# Tuning a nanobody against a Klebsiella Asl1-like protein

Our starting design is a 112-residue nanobody that lays all three CDR loops against a mostly helical surface of its target, the Asl1-like glycosyl hydrolase catalytic domain-containing protein from Klebsiella quasipneumoniae. Every structure and outcome here is a model's prediction, untested by experiment.

Target sequence: MNYVDWVVNRYKNYNVTYEIYNEWWSKDIKGYNLDRIMMSANNYVELIKETSEKIHSISPNAKIIAGSLNPLDRRHVYWLEVMMQNGLMNYVDGISIHPYSVNDPDIDFKKIDNFQEEITKRFNNGKTVGIYITEMGYSNSRKGKINALEQEQYIAKYIRLVNSRPYIKGIWWYQLINEKNTTEYESNLGLLNSDLSEKSIMKGFISR

Starting nanobody: EVQLVESGGGLVQAGGSLRLSCVASGIISGFYDLAWYRQPPGNERDWVATINPVFTNYADSVKGRFTVSRDNAKNTLYLQMNSLEPEDTATYYCWDYFTDIWGQGTLVTVSS

Modelled complex:
Amino acid sequence: MNYVDWVVNRYKNYNVTYEIYNEWWSKDIKGYNLDRIMMSANNYVELIKETSEKIHSISPNAKIIAGSLNPLDRRHVYWLEVMMQNGLMNYVDGISIHPYSVNDPDIDFKKIDNFQEEITKRFNNGKTVGIYITEMGYSNSRKGKINALEQEQYIAKYIRLVNSRPYIKGIWWYQLINEKNTTEYESNLGLLNSDLSEKSIMKGFISR
Amino acid sequence: EVQLVESGGGLVQAGGSLRLSCVASGIISGFYDLAWYRQPPGNERDWVATINPVFTNYADSVKGRFTVSRDNAKNTLYLQMNSLEPEDTATYYCWDYFTDIWGQGTLVTVSS
């Protein structure tokens, strides 16, 4: 029994959403090479098709999401669009994103709104494409990008902007302050839980 | 910085043809996501067509009559409009998805 069969059988009596492969794009996308983007997208669609069939053979009503893309990166958006043109939405219930940034959330959400609207219009016949923010966080490292006060303000604003958008189906906050082990994220199936020292900030900002 | 300049608008009789141009600067060659929108008099902007390296699509109202294309050497987006109808009367805009930059628009008037 492979890992997928074991996990799906273990949780088949729960209401589970499965994200297929974290950050597939990182394997093959280098620079601005369109051929690599196309190859990566085509290979990932095949994996998603095969894996969704396995999941649904055990748990017919399981929700499936995929992508783990950064919608703020042109390469990732083209990568997703290749997959959607090739019928990705036949195999998934929504698109997952990892929209890491050092920018004010107001700037990023203008781009995320445009992203969601355009893929809905272009590939889903105007039927809202649900978005899952399966990884997000701000670093306050001593490298001077965002200080601790800005981080707290940005996290709070981010959550408010998420809550005002019906197309965003969930958010799982990833704490980056101490850069500790994050593998627990995968084992909790869409719950970011880390034993990083910033648990109080995480608990305060992860809400519906 | 992205800059978009439309041209080619004018007065044309119903059933006629017109080609619009959008000259784009500041976009990395081969990595573009450009769209044509139109704003009929007194109405909101409506999507017309989109082109990027992997996708081309059209609004149902123009499909089969309008063709979008791009000349990368000239950084120019084209909209070939055939079989024009009075309902196609609008100011036509070019838009860059990633920067949310609009051109100034070019007016198309289709007489009955």

Numbering runs sequentially along each chain, with no antibody scheme. In CDR1, F31 nestles against target Y32, I37, R75 and Y78, while binder D33 pairs with target R122 but sits near the like-charged E81. CDR2 hydrogen-bonds to that glutamate through N52 and covers nearby side chains with P53, V54 and F55. CDR3 spans the target from R74 to E118.

Each step mutates the baseline, the best design so far.

## Step 1: V54L/N57H

Once V54L/N57H is made, the binder is predicted to grip the target more tightly than the starting design does.

In CDR2, the longer leucine trades valine's contact with target V82 for M38 and Y78. Histidine rests against target R122 and F123, where asparagine had no steady partner. Either mutation could help by burying more surface, and both enter the baseline.

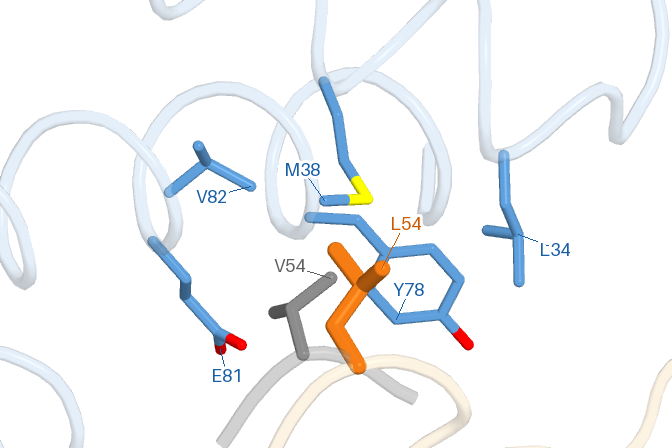
V54L near target M38, Y78 and V82, with the old side chain gray, the new one orange and target residues blue. Each close-up shows one of several predicted models, with close polar atoms joined by dashes; the discussion ignores those that don't recur across predictions.

## Step 2: N52T/T56I/T99D

For N52T/T56I/T99D, the predicted call is better.

Binder T99 only grazed target R74, whereas aspartate forms a salt bridge with it, although binder D96 loses its own. T52 keeps the hydrogen bond to target E81 and leans on that residue instead of Y78. Binder I56 has no steady contact. Elsewhere, binder T50 and H57 gain hydrogen bonds to target E118 and Q85, suggesting a better polar fit overall. All three mutations carry forward.

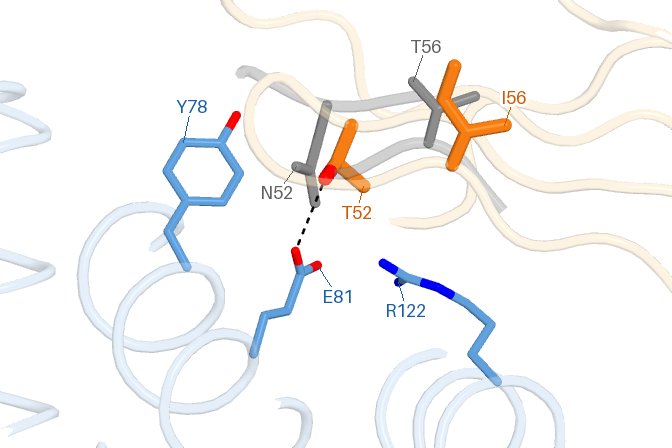
N52T and T56I with target Y78, E81 and R122.

## Step 3: P53W/F55Y/H57Q

On this target, P53W/F55Y/H57Q is a probable large impairment.

The model cannot place this variant reliably. In the baseline, P53 touches target Y78, F55 covers target E81, V82 and Q85, and H57 meets target Q85, R122 and F123. Swapping a rigid proline for bulky tryptophan may distort CDR2, but the other mutations could matter as much. The baseline stands.

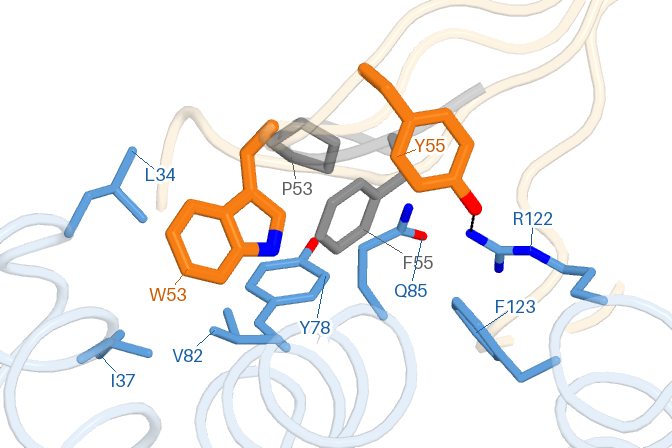
P53W and F55Y with target L34, Y78, V82 and Q85.

## Step 4: F31I/L54V/Y97T

With F31I/L54V/Y97T, the binder is expected to hold on far more loosely than the baseline.

I31 touches target R74 in place of Y78, and the shorter V54 no longer reaches target L34 or M38. T97 exchanges tyrosine's contact with target E118 for a hydrogen bond to R122. Binder D33 also leaves target R74 and Y78 for R122, so the cost may extend beyond the trimmed side chains. Nothing is kept.

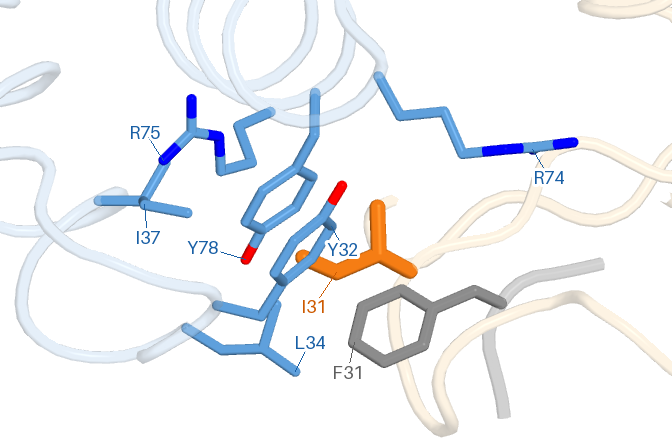
F31I among target Y32, L34, R74 and Y78.

## Step 5: L54D/Y97L/D99N

The computed call on L54D/Y97L/D99N: far worse.

No trustworthy pose emerges, leaving only the old contacts as clues. Aspartate puts a charge where leucine met the hydrophobic target residues L34, M38 and Y78. D99N removes a charge that paired with target R74, and Y97L takes a ring away from target E118. Any of these could hurt, and all are dropped.

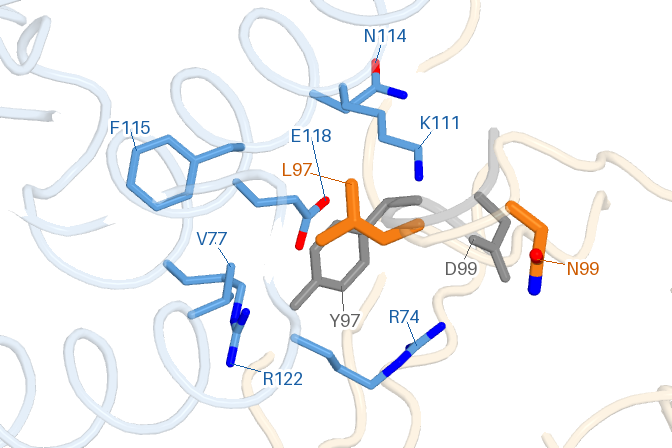
Y97L and D99N laid onto the baseline pose, near target R74, N114 and E118.

## Step 6: F55I/D99E/D100Y

F55I/D99E/D100Y comes out as a probable major setback.

Of phenylalanine's three target partners, I55 retains only Q85. E99 preserves the salt bridge to target R74, but Y100 merely touches target N114 where aspartate made a hydrogen bond. Binder D33, T50 and T52 lose hydrogen bonds too, which plausibly adds to the cost. The baseline is unchanged.

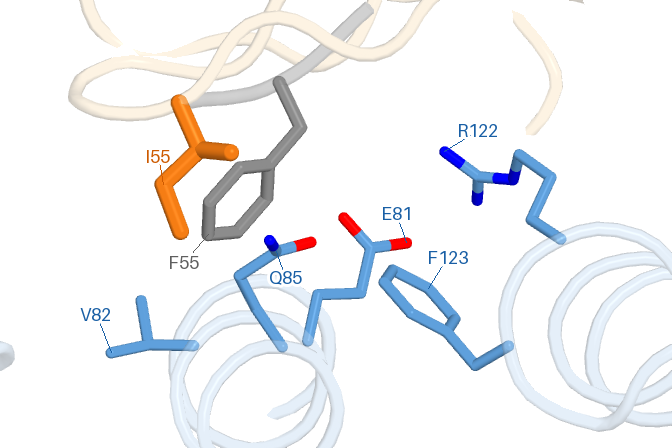
F55I beside target E81, V82 and Q85.

## Step 7: D33R/F98Y

Once D33R/F98Y is made, the modelled grip is far looser than the baseline's.

Baseline D33 forms a salt bridge with target R74 and a hydrogen bond with Y78, while binder F98 lies along target L72, D73 and R74. The variant's placement is uncertain. Repulsion between the new arginine and target R74 is a reasonable guess, though the tyrosine's effect cannot be separated out. Neither mutation stays.

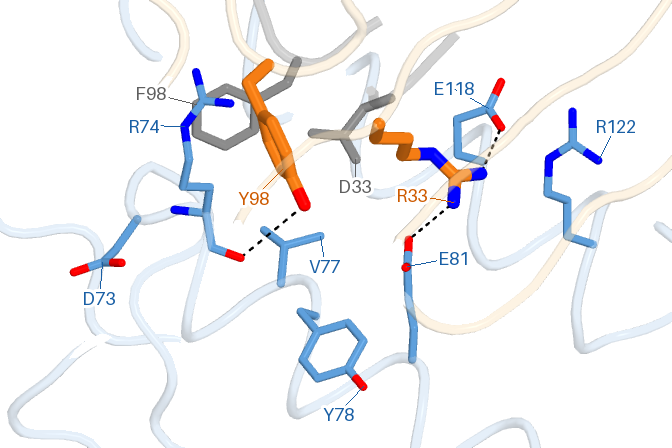
F98Y and D33R with target D73, R74, Y78 and E81.

## Step 8: Y97K/F98V

For Y97K/F98V, the prediction is far worse.

K97 gains a salt bridge to target E118 but also approaches the positive K121. The small V98 keeps only target R74, losing L72 and D73. The binder shifts, and its D33 parts from target Y78. One new charge pair apparently cannot replace two aromatic rings, so the baseline holds.

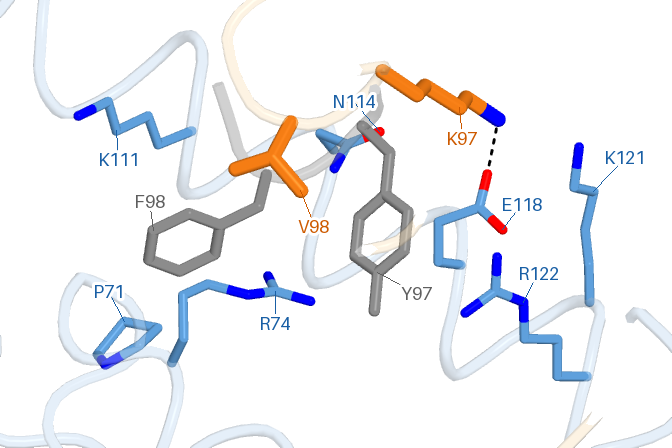
F98V and Y97K with target R74, E118 and K121.

## Step 9: T50Y/F55Y

Against this surface, T50Y/F55Y is a probable severe impairment.

Y50 still touches target R122 but lacks threonine's hydrogen bond to E118. Y55 only brushes target Q85, and binder D33 swaps target R74 and Y78 for R122. The larger side chains may prevent CDR2 from seating as before. Both are discarded.

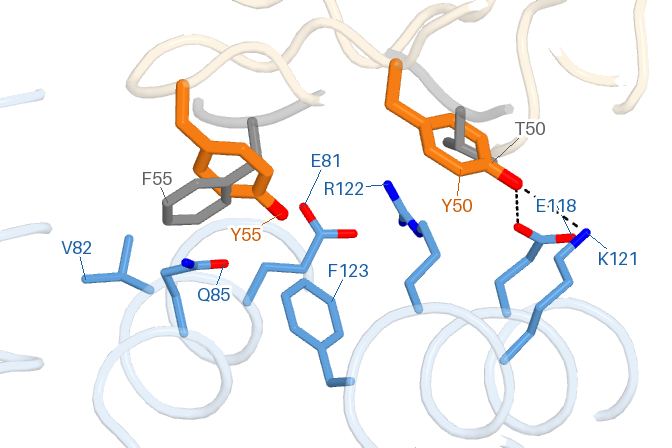
F55Y and T50Y with target Q85, E118 and R122.

## Step 10: F31L/L34M/W95S

With F31L/L34M/W95S, the binder is predicted to hold the target more tightly than the baseline does.

The direct contacts do not explain this. F31 had touched target Y32, L34 and Y78, and W95 had touched target N114, yet none of the three new residues has a steady partner.

The gains appear in the framework: binder Y37 leaves target K121 for E117 and E118, and binder R45 forms a salt bridge with target E117. Removing bulk may let this face settle closer. All three mutations join the baseline.

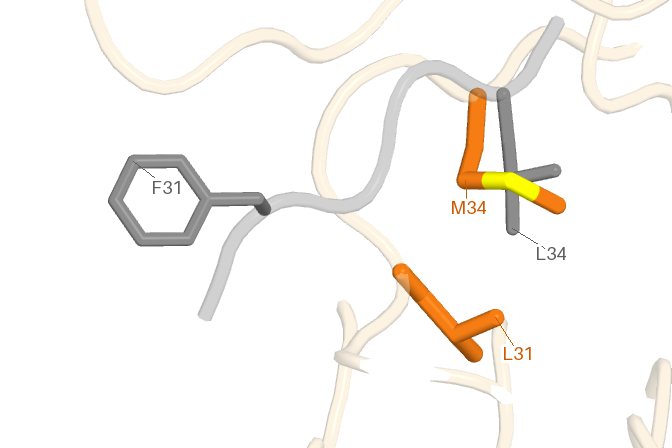
F31L and L34M, with the old binder laid onto the new pose and no target residue close enough to draw.

## Step 11: T52L/L54K/H57N

The modelled call on T52L/L54K/H57N: far worse.

There is no dependable pose to inspect. Leucine cannot supply T52's hydrogen bond to target E81, lysine brings charge to a position facing target L34 and Y78, and asparagine lacks the ring that lay against target R122 and F123. Each looks like a poorer chemical match, and none is retained.

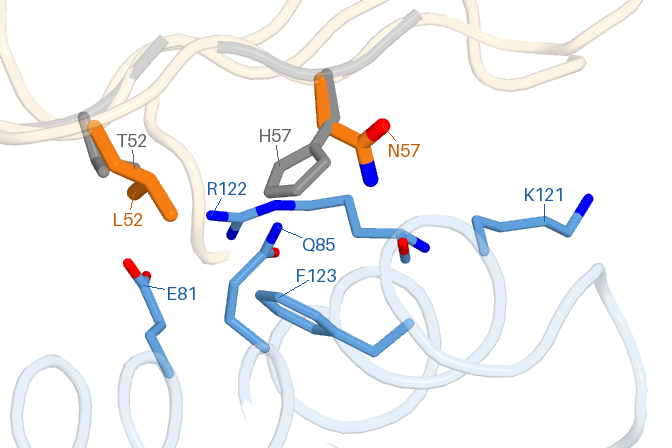
H57N and T52L laid onto the baseline pose, near target E81, Q85, R122 and F123.

## Step 12: Y32D/T50V/P53D

Y32D/T50V/P53D is a probable heavy loss.

The model finds no convincing placement. Valine resembles threonine in shape but lacks the hydroxyl that bonds to target E118. Binder Y32 only skimmed target Y78 while P53 rested on it, and two aspartates near that ring may be costly to bury. The baseline remains.

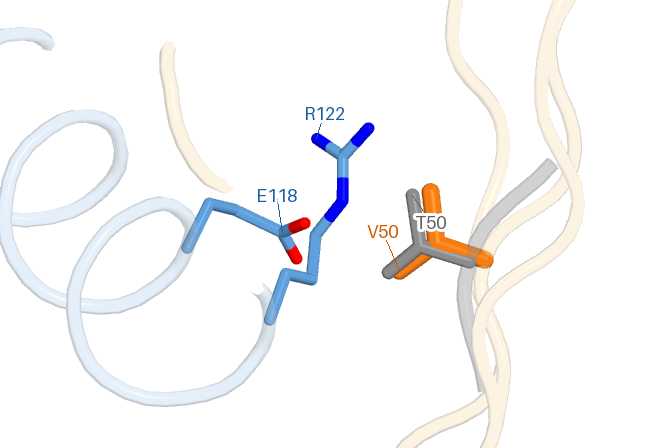
T50V laid onto the baseline pose, beside target E118 and R122.

## Step 13: D33S/T52S/F55Y

After D33S/T52S/F55Y, the expected grip is much weaker than the baseline's.

S33 barely reaches target R74, S52 loses the hydrogen bond to target E81, and Y55 moves over to target R122 and F123. The pose shifts, pulling binder Y37 and R45 off target E117. The original loop residues may therefore help position the framework, and they stay.

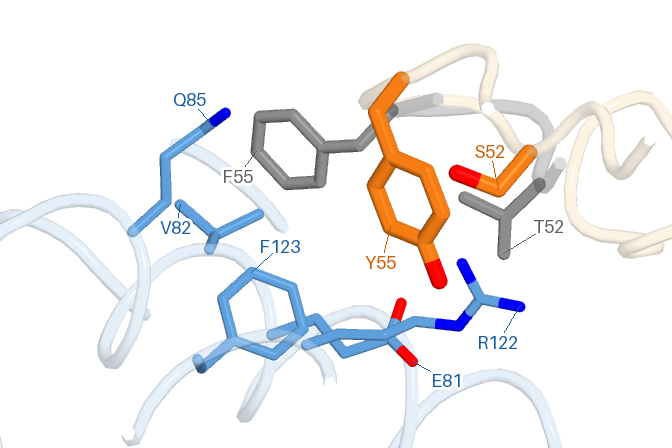
F55Y and T52S with target E81, R122 and F123.

## Step 14: D33V/T52L/H57N

For D33V/T52L/H57N, the computed verdict is far worse.

Two hydrophobic side chains replace the polar groups that engaged target R74, Y78 and E81, and the histidine ring beside target R122 disappears. Unsatisfied polar partners are a plausible cause, though the pose is too uncertain to tell. The variant is set aside.

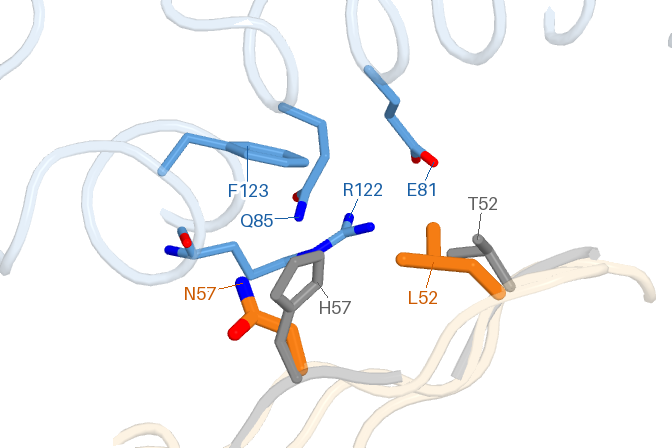
H57N and T52L laid onto the baseline pose, with target E81, Q85 and R122.

## Step 15: Y32I/T52R/F98S

On this target, Y32I/T52R/F98S is a probable steep decline.

Arginine might seem a natural partner for target E81, but it could be too long for the space T52 occupies. Serine removes the ring covering target L72, D73 and R74, while binder Y32 had little contact to lose. Without a reliable pose, the cause stays open. Nothing carries forward.

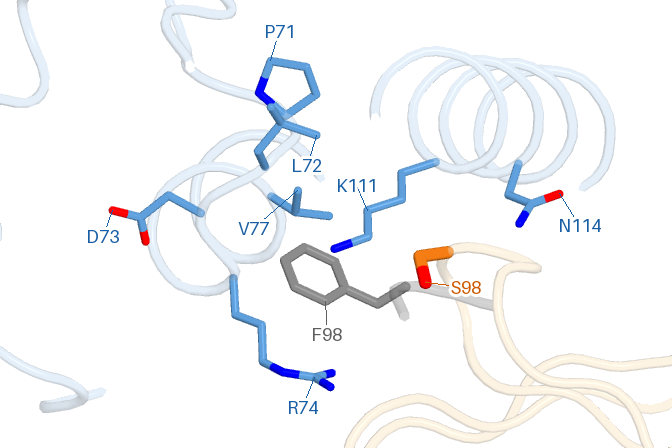
F98S laid onto the baseline pose, near target L72, D73 and R74.

## Step 16: L54D/F98L

Once L54D/F98L is made, the binder is predicted to grip far more loosely than the baseline.

D54 hydrogen-bonds to target Y78 but gives up leucine's hydrophobic contacts with that ring and target L34. L98 touches target R74 and V77, leaving L72 and D73. Binder D33 also loses its hold on target R74 and Y78, which the new contacts seemingly cannot offset. The baseline stands.

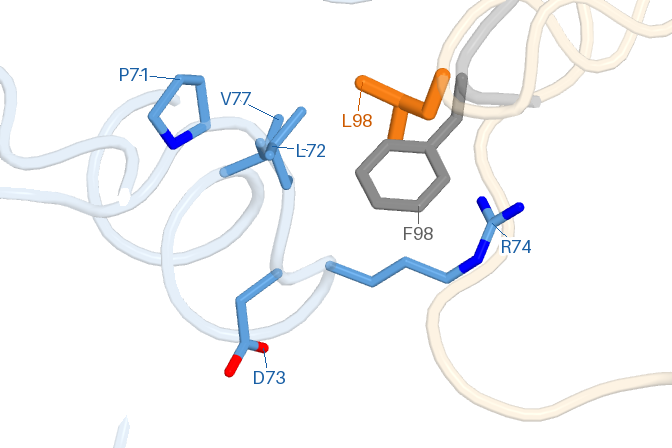
F98L with target L72, D73, R74 and V77.

## Step 17: P53Y/L54W/F98W

The predicted call on P53Y/L54W/F98W: worse.

All three larger rings reach further. Y53 adds target L34, W54 adds target M38, V82 and a hydrogen bond to the Y78 backbone, and W98 adds target V77 and a backbone hydrogen bond to K111. However, the framework loses contacts with target E117 and E118, and binder D33 ends up near the negative target E81. Local gains may come at the expense of overall seating, and the mutations are dropped.

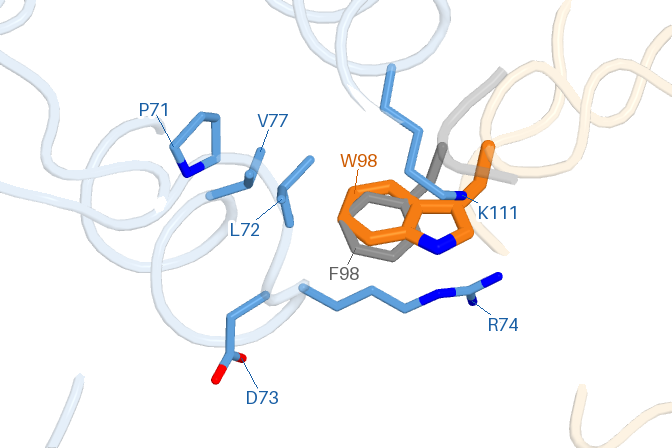
F98W with target L72, R74, V77 and K111.

## Step 18: H57I/D96E/F98W

H57I/D96E/F98W is a probable large impairment.

I57 still lies against target R122 and F123 but cannot make histidine's hydrogen bonds. E96 keeps its charge yet loses the salt bridge to target R74, as does binder D33. W98 moves from target L72 and D73 toward V77 and Y78. Weaker charge pairing around that arginine may contribute, and the baseline is kept.

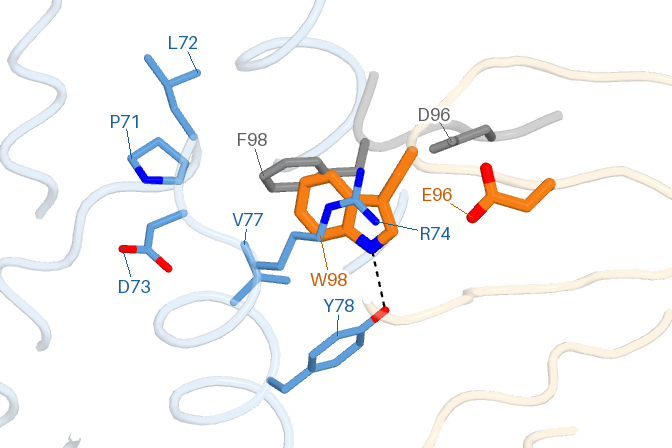
F98W and D96E with target R74, V77 and Y78.

## What this target wants

The best design comes from step 10 and is predicted to be far better than the start. It carries F31L/L34M/N52T/V54L/T56I/N57H/W95S/T99D, and its interface is modelled with confidence.

Final nanobody: EVQLVESGGGLVQAGGSLRLSCVASGIISGLYDMAWYRQPPGNERDWVATITPLFIHYADSVKGRFTVSRDNAKNTLYLQMNSLEPEDTATYYCSDYFDDIWGQGTLVTVSS

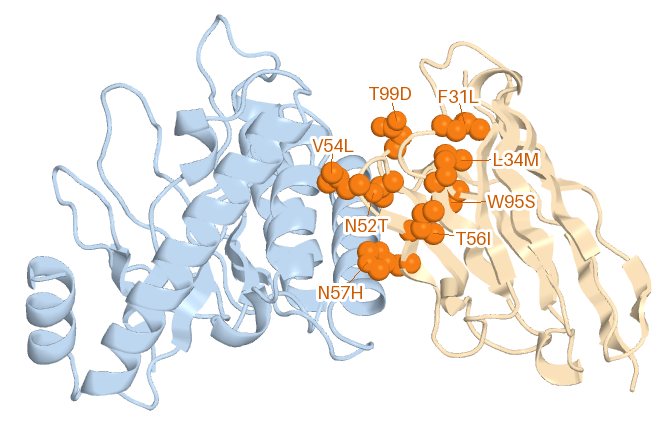
The whole final complex, with the target pale blue, the binder pale orange and side chains that differ from the start as orange spheres.

Because the mutations came in groups, preferences at single positions are inferences. Around target R74, the predictions favor short acidic side chains at binder positions 33, 96 and 99, with phenylalanine at 98 covering the adjoining target loop. Binder Y97 and D100 extend the interface to target N114.

In CDR2, they favor small hydrogen-bonding threonines at 50 and 52, facing target E118 and E81. Hydrophobic P53, L54 and F55 suit the patch around target L34, Y78 and V82, and H57 offers both a ring and hydrogen bonds near target Q85, R122 and F123. The framework takes part too, with Y37, R45, D46 and W47 meeting the target helix from E117 to R122.

The predictions argue against designs that replace binder D33, F55 or F98, put a charge at 54, or remove the hydroxyls at 50 and 52. They favor keeping loops and framework seated together, even when bigger side chains would offer more local contact.